Q: The target is a DUF7718 domain-containing protein from Haloferacaceae: MRGEDSPRDYDREFTTPLEFRVRRRIGYSHDHGMVTRFVVQLEYRFDDGWREVVRFDHDPEGEQDHDVTVEGVHMDVYRDGEKIRSPEIFPPMPANDALTSAEEHLTQHGERYIKRFEEWHDIRRNR

The starting nanobody, numbered sequentially, is: DVQLQASGGGSVQAGGSLRLSCVASQNISQFYSLGWYRQVPGSQRERVALILSDFINYAGSVEGRFTISRDNAKNSIYLQMNNLKPEDSAVYYCRAALLLEYWGQGTQVTVSS

The two are predicted to dock like this:
């Protein structure tokens, strides 16, 4: 049922269809205007559900997540349901800025990540 | 297709105020992100103030001096700029984004000391 299984209760969540079989999920929580957790990711539809393509997140109190204010803003890259790399895209910054930087990055570069994902998974592009 | 028309720029002395407006050709309530960016020639465009649904994020350099707002009935977003400084001089662009991003043509703000 759930592909990536985390208790991802965010105060705000936005799921936006982008194109055939692709959507973007943005979730964030904040305290007095300061972002405390977020996710910004692209997802691809398979028969058994949605799978991650790339993911930015900030969860400094999670067990295995990271803190963008210390470690920088990393983009997890997924293949076959597994994170295969996590390059740093932006240096350490406040979480509020990291959330918006991640959204802007996927707006500007997401098509490239989707095409690569489709190639890795042998998905034909019909547009 | 969404068109954005920015206006309200001009010249002002330091300490003065200006109010920028951006009118969209479509309903702005559909966008995840609405906001203002600025750019000095030769530099990268920087975020100034964004509305993300009901969450507002300001650049540190403008917090307390600038206020972003929206009027859904007029398909408009605004930037009230108070206590302007010479370093605020730039071309200001509005942005609206959901699936795609759309930019206004920009409006020049010039602050003299």
């Amino acid at each position: 049922m759930r592909g990536e299984d985390s208790p991802r209760d965010y105060d705000r969540e936005f799921t936006t269809p982008l194109e055939f079989r692709v959507r973007r999920r943005i979730g964030y929580s904040h305290d007095h205007g300061m972002v405390t957790r977020f996710v910004v990711q692209l997802e691809y539809r398979f028969d058994d559900g949605w799978r991650e393509v790339v993911r930015f997140d900030h969860d400094p109190e999670g067990e295995q997540d990271h803190d963008v204010t210390v470690e920088g803003v990393h983009m997890d890259v997924y293949r076959d349901g597994e994170k295969i790399r996590s390059p740093e895209i932006f240096p350490p910054m406040p979480a509020n800025d990291a959330l918006t930087s991640a959204e802007e990055h996927l707006t500007q570069h997401g098509e490239r990540y989707i095409k690569r994902f489709e190639e890795w998974h042998d998905i034909r592009r019909n547009r | 297709d969404v068109q954005l028309q920015a206006s309200g720029g001009g010249s002002v002395q330091a300490g003065g105020s200006l109010r920028l407006s951006c009118v969209a050709s479509q309903n702005i309530s559909q966008f995840y992100s609405l906001g203002w960016y600025r750019q000095v020639p030769g530099s990268q465009r920087e975020r100034v103030a964004l509305i993300l649904s009901d969450f507002i994020n300001y650049a540190g350099s403008v917090e307390g001096r600038f206020t972003i707002s929206r009027d859904n009935a007029k398909n408009s977003i605004y930037l009230q700029m108070n206590n302007l400084k010479p370093e605020d001089s730039a071309v200001y662009y509005c942005r609206a984004a959901l699936l795609l991003e759309y930019w206004g043509q920009g409006t020049q703000v010039t602050v003299s000391s």

A: Every structure and binding outcome here is a prediction from modelling, not a measurement.

Q: The binder's Ser33 (CDR1) grazes target Glu103, and Leu50 (CDR2) rests on target Thr100. Is p.Ser33Ala/p.Leu50Thr predicted to bind more strongly or weakly?

A: More strongly, making it the current lead. Both positions keep their contacts. Binder Tyr32 gains hydrogen bonds to target Arg24 and Glu103, while binder Arg47 loses those to Asp97 and Thr100. Less bulk at 50 may let the surfaces settle.

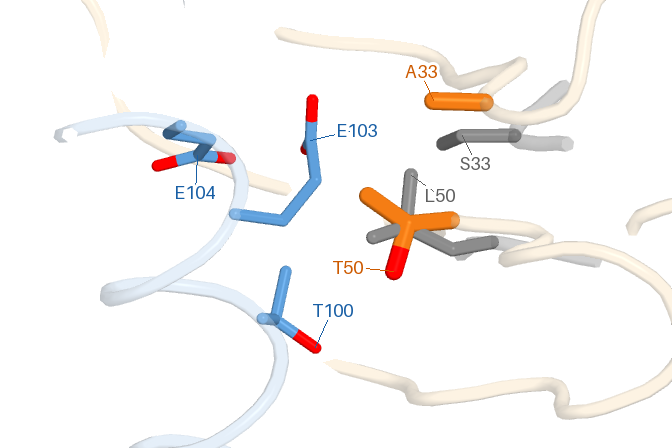
Substitutions p.Ser33Ala/p.Leu50Thr near target Thr100, Glu103 and Glu104, with old side chains gray, new ones orange and target residues blue. Dashes in these pictures mark polar contacts in a single prediction; the text goes by what most predictions agree on, which may be fewer bonds.

Q: Binder Asn57 (CDR2) hydrogen-bonds to target Asp97 and Thr100, and Arg95 (CDR3) forms a salt bridge with target Glu103. Should I prioritize p.Asn57Arg/p.Arg95Gln?

A: No; predicted binding falls sharply, with no reliable pose. Glutamine lacks the charge for that bridge, and arginine may be too long at 57.

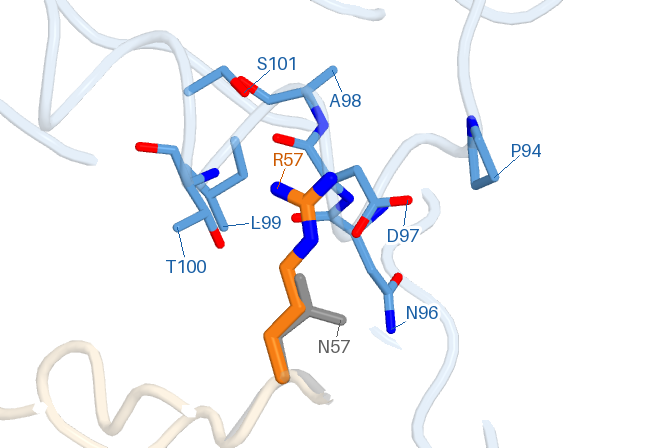
Substitution p.Asn57Arg, overlaid on the lead's pose, near target Asn96, Asp97 and Thr100.

Q: What is expected of p.Ser53Gln/p.Arg95His, changing the CDR2 serine against target Phe14 and the same bridging arginine?

A: Probably much diminished binding; the model cannot place it confidently. Histidine is shorter and mostly neutral, and glutamine may crowd Phe14.

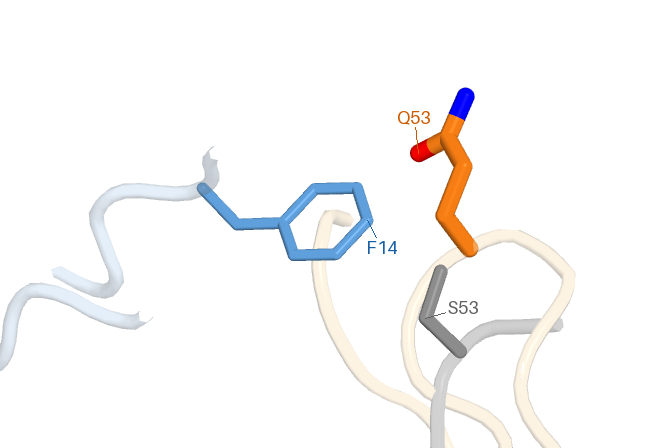
Substitution p.Ser53Gln beside target Phe14.

Q: Binder Asp54 (CDR2) pairs with target Arg12 and hydrogen-bonds to Tyr28; binder Leu99 (CDR3) touches target Leu18. What is predicted for p.Asp54Trp/p.Leu99Asp?

A: Decline, a steep one, without a dependable pose. Losing a salt bridge or putting charge beside a leucine could each explain it.

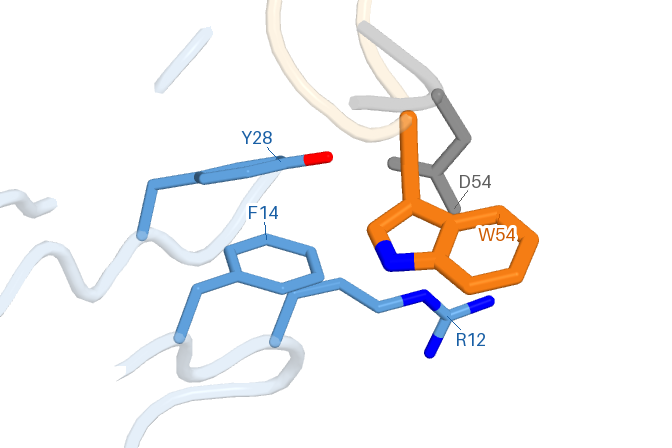
Substitution p.Asp54Trp, overlaid on the lead's pose, near target Arg12, Phe14 and Tyr28.

Q: Binder Leu52 (CDR2) contacts target Ile26, Leu99 and Glu103, the last being Arg95's partner. Would p.Leu52Ala/p.Arg95Tyr be stronger or weaker?

A: Far weaker in the prediction, and its placement is uncertain. Alanine may leave a hydrophobic gap, and tyrosine cannot supply arginine's charge.

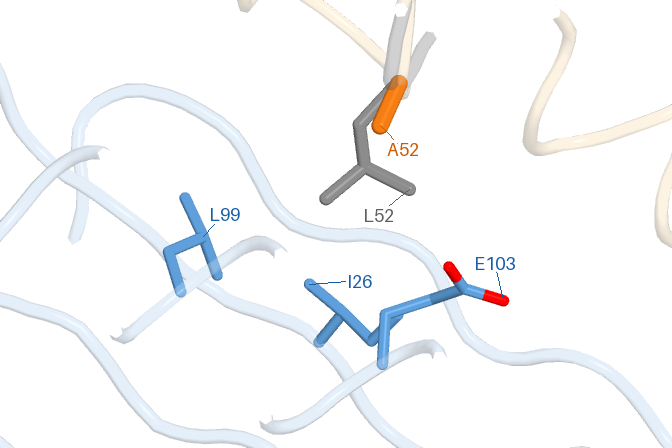
Substitution p.Leu52Ala, overlaid on the lead's pose, near target Ile26, Leu99 and Glu103.

Q: Next to the Arg12-binding Asp54, binder Phe55 nestles against target Tyr28, Val35, Asn96 and Leu99. Does p.Asp54Ile/p.Phe55Asn deserve priority?

A: No; expected binding drops heavily, and no convincing complex emerges. The mutant gives up both a charge pair and a ring that appears to suit this largely hydrophobic patch.

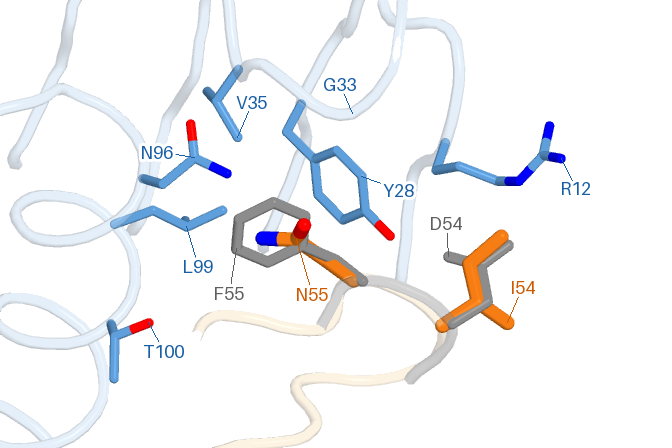
Substitutions p.Asp54Ile/p.Phe55Asn near target Arg12, Tyr28, Val35 and Leu99.

Q: The lead's Ala33 brushes target Glu103, and Thr50 lies on target Thr100. What is the expected outcome of p.Ala33Leu/p.Thr50Ile?

A: Probably much poorer binding. Those contacts persist, but binder Tyr32 loses its packing on Glu103 and hydrogen bond to Thr107, and binder Arg47 trades a bond to Ser101 for one to Thr100. Added bulk may shift the nanobody on this helix.

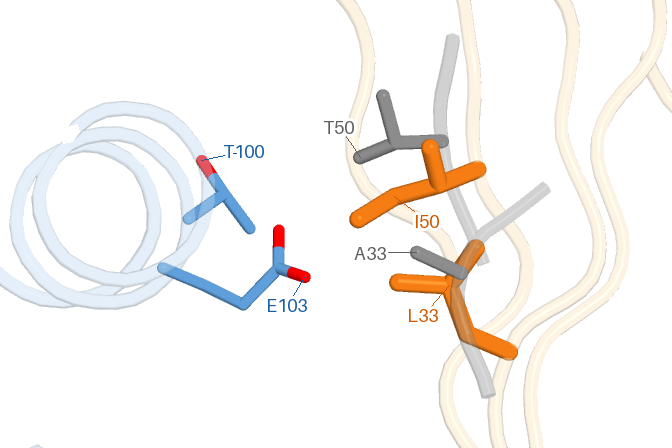
Substitutions p.Ala33Leu/p.Thr50Ile near target Thr100 and Glu103.

Q: Binder Ser53 still meets target Phe14, and Phe55 the patch around target Tyr28. A verdict on the prediction on p.Ser53Gly/p.Phe55Trp?

A: Improvement; this becomes the current lead. Gly53 only skims Phe14, while Trp55 adds target His30 and a hydrogen bond to Gly33's backbone. The larger ring and its NH plausibly help, though glycine may also relax the loop.

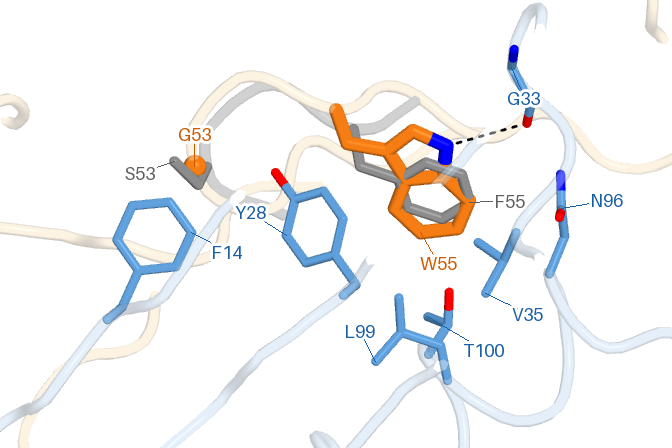
Substitutions p.Ser53Gly/p.Phe55Trp near target Phe14, Tyr28, Gly33 and Val35.

Q: Binder Tyr32 hydrogen-bonds to target Arg24, Glu103 and Thr107, Trp55 to Gly33, and the backbone of Leu98 (CDR3) to Arg24. Stronger or weaker with p.Tyr32Val/p.Trp55Phe/p.Leu98Ser?

A: Stronger, as modelled, so all are carried forward. Val32 gives up tyrosine's bonds and touches target Phe14, Phe55 loses His30 and Gly33, and Ser98 keeps the backbone bond. Binder Asp54 gains a backbone bond to Tyr28, but the contacts do not readily explain the gain.

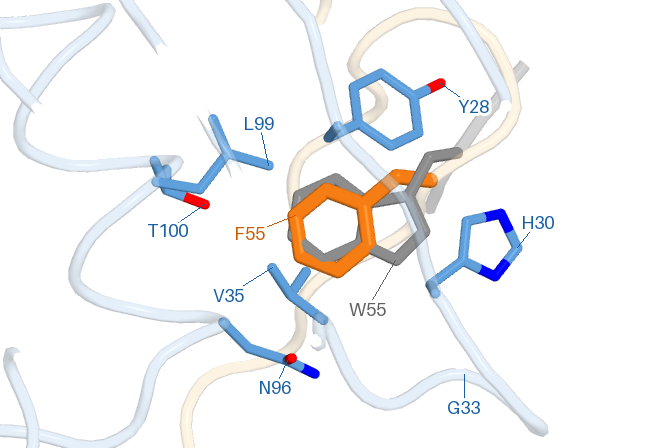
Substitution p.Trp55Phe near target Tyr28, His30, Gly33 and Val35.

Q: With binder Phe55 back against target Tyr28 and Val35, and binder Leu99 on target Leu18, should I prioritize p.Phe55Ser/p.Leu99Asp?

A: No; predicted binding plunges, leaving no trustworthy pose. Both substitutions put polar groups against hydrophobic neighbours, and either could be responsible.

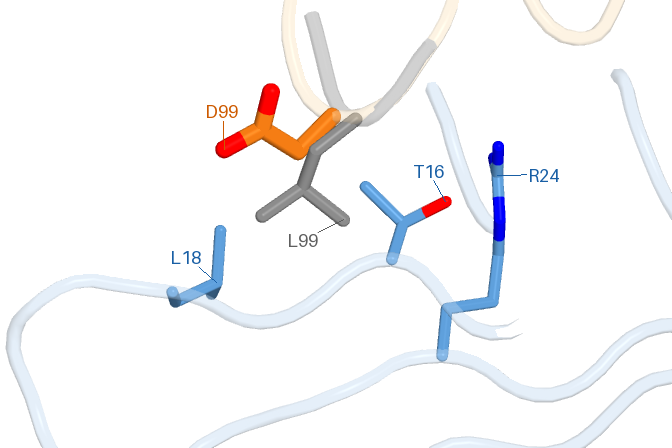
Substitution p.Leu99Asp, overlaid on the lead's pose, near target Thr16, Leu18 and Arg24.

Q: Binder Leu52 now contacts target Tyr28 and Glu103, and Glu101 (CDR3) leans on target Thr107. What is expected of p.Leu52Phe/p.Glu101Tyr?

A: Probably greatly reduced binding, with no credible docking. One or both rings may be too bulky.

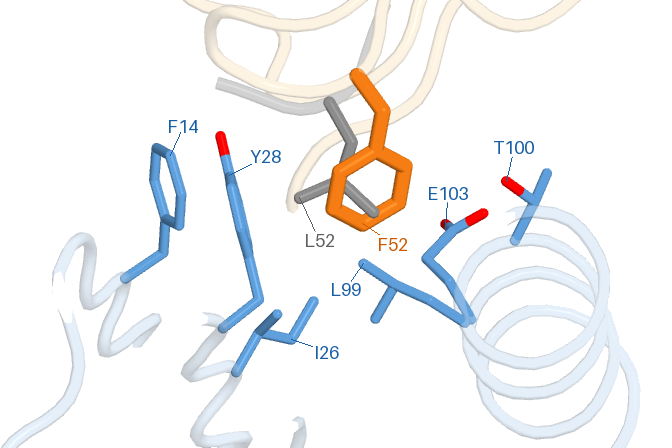
Substitution p.Leu52Phe near target Ile26, Tyr28, Leu99 and Glu103.

Q: What is predicted for p.Phe55Tyr/p.Arg95Ile, changing the ring against target Tyr28 and the bridge to target Glu103?

A: Decline, again large and without a reliable pose. Every mutant replacing Arg95 has fared this way, implicating the salt bridge, though each carries another substitution. Tyrosine's own effect stays unknown.

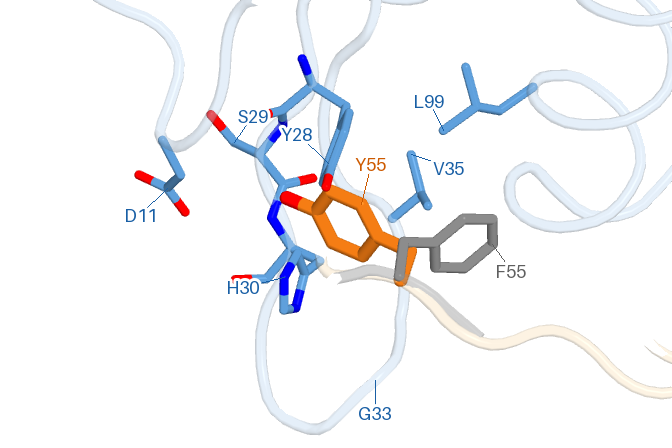
Substitution p.Phe55Tyr, overlaid on the lead's pose, near target Tyr28, His30 and Val35.

Q: Take binder Phe55, in that same patch, and binder Leu99, on target Leu18. Is p.Phe55Trp/p.Leu99Gly stronger or weaker?

A: It is predicted stronger and becomes the current lead. Trp55 regains His30 and the Gly33 backbone bond, while Gly99 only grazes target Thr16, Leu18 and Thr107. Leucine's packing thus seems dispensable, although tryptophan may be offsetting its loss.

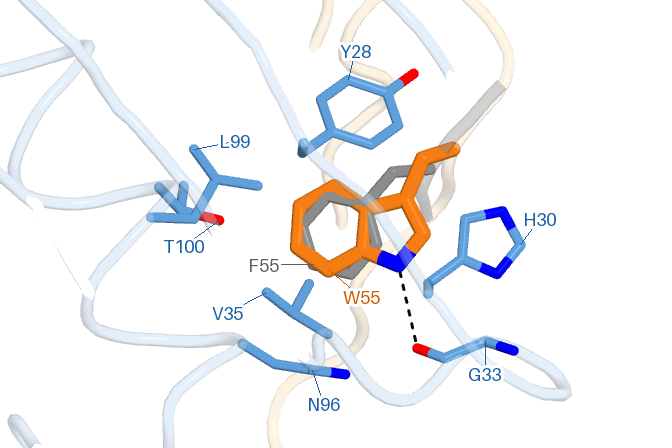
Substitution p.Phe55Trp near target Tyr28, His30, Gly33 and Val35.

Q: Binder Ser98 holds target Arg24 through its backbone, and Gly99 makes only glancing contact. Should p.Ser98Arg/p.Gly99Ser get priority?

A: No particular reason; predicted binding is about unchanged, so the lead stays. Arg98 keeps the bond, touches target Thr16 and bonds to Pro17's backbone; Ser99 meets Leu18. Ordering a flexible arginine may cost what these contacts earn.

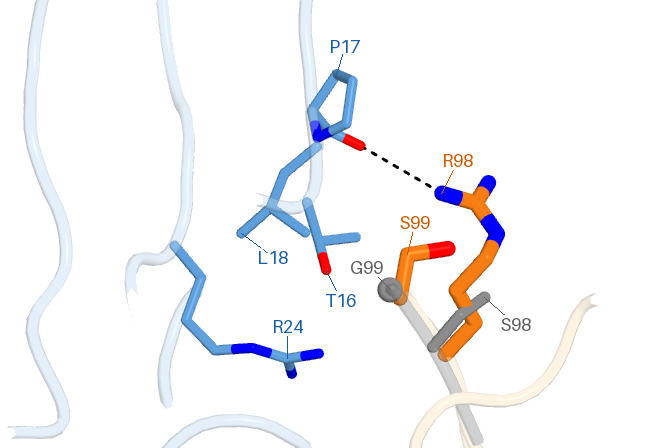
Substitutions p.Ser98Arg/p.Gly99Ser near target Thr16, Pro17, Leu18 and Arg24.

Q: Binder Ala97 (CDR3) skims target Glu103 and Thr107, beside Ser98's link to Arg24. What is expected of p.Ala97Leu/p.Ser98Ala?

A: Probably similar binding, leaving the lead in place. Leu97 fits against Arg24, Glu103 and Thr107, and Ala98 retains the backbone bond. However, binder Thr50 loses target Thr100 and binder Glu101 loses Gln108, so gains and losses may cancel.

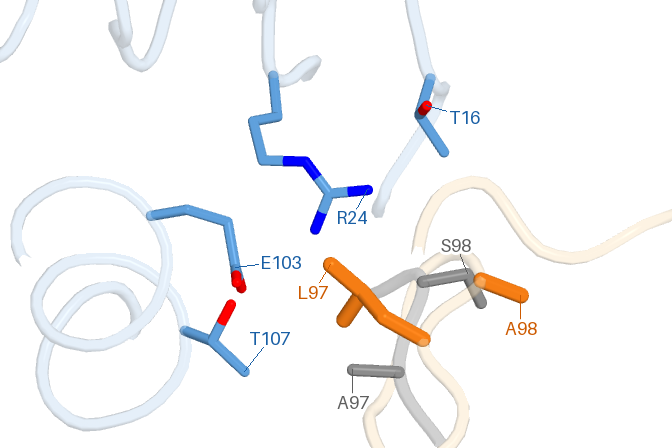
Substitutions p.Ala97Leu/p.Ser98Ala near target Arg24, Glu103 and Thr107.

Q: Binder Val32 now lightly touches target Thr16, Arg24 and Ile26; Asn57 hydrogen-bonds to target Asp97, Thr100 and Asn96's backbone. A verdict on the prediction on p.Val32His/p.Asn57Thr?

A: Decline, by a wide margin. His32 reaches target Phe14, but Thr57 only brushes Asn96, and binder Trp55 loses its Gly33 bond. Threonine is probably too short to replace asparagine's hydrogen bonding, though histidine may share the blame.

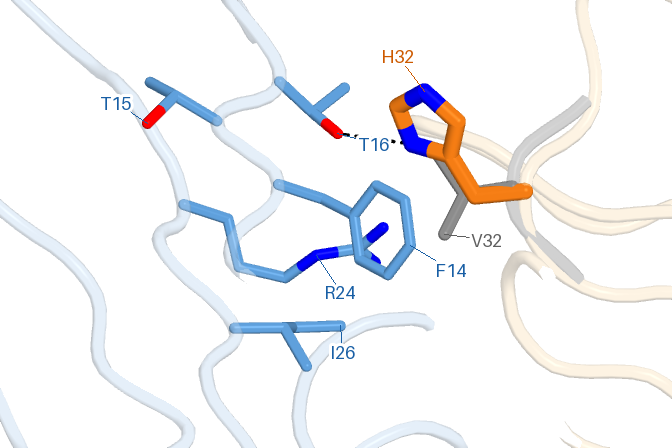
Substitution p.Val32His near target Phe14, Thr16, Arg24 and Ile26.

Q: Binder Asn57 has those same bonds, Ser98 its link to target Arg24, and Gly99 lies near target Leu18. Stronger or weaker with p.Asn57Asp/p.Ser98Val/p.Gly99Ser?

A: Much weaker by prediction, with no settled pose. Aspartate lacks the amide's hydrogen-bond donor and may repel target Asp97. Ser99 was tolerated earlier, but Val98 cannot be excluded.

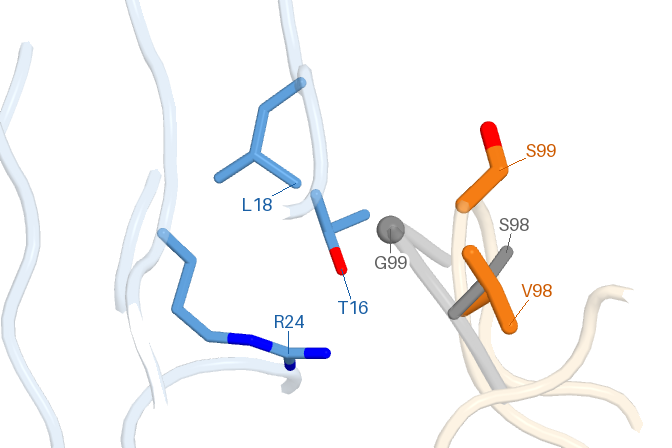
Substitutions p.Ser98Val/p.Gly99Ser, overlaid on the lead's pose, near target Thr16, Leu18 and Arg24.

Q: Which design is best overall?

A: The current lead, p.Tyr32Val/p.Ser33Ala/p.Leu50Thr/p.Ser53Gly/p.Phe55Trp/p.Leu98Ser/p.Leu99Gly. It is predicted to bind far better than the start, with a confidently modelled interface: DVQLQASGGGSVQAGGSLRLSCVASQNISQFVALGWYRQVPGSQRERVATILGDWINYAGSVEGRFTISRDNAKNSIYLQMNNLKPEDSAVYYCRAASGLEYWGQGTQVTVSS

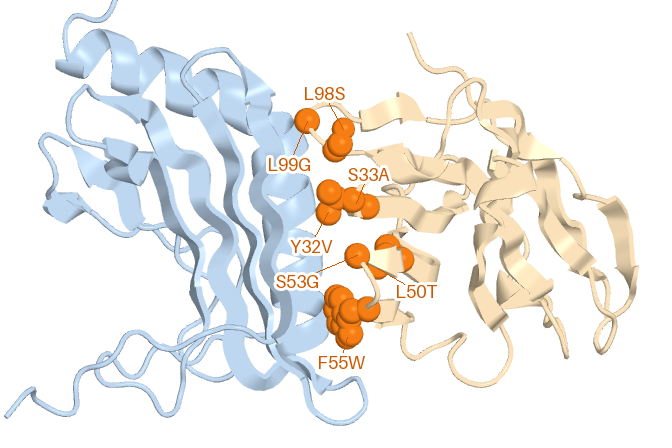
The whole final complex, target pale blue and binder pale orange, with side chains differing from the start as orange spheres.

Q: What does this target want from a binder?

A: Along the target's helix, the predictions favor binder Arg95 opposite Glu103 and Asn57's amide against Asn96, Asp97 and Thr100. The binder's framework residues Tyr37 and Arg47, never varied, engage target Glu104.

On the target's strands, they favor Asp54 opposite Arg12, a medium aliphatic Leu52 against Ile26 and Tyr28, and tryptophan or phenylalanine at 55 against Tyr28 and Val35. Small residues suit binder positions 33, 50 and 53, and valine suffices at 32. Position 98 holds target Arg24 through its backbone and accepts varied side chains.

Since substitutions always came in combination, individual effects are inferred. With that caveat, the predictions favor avoiding broken salt bridges, small polar residues at 55, added bulk at 33 and 50 together, and aspartate at binder positions 57 or 99.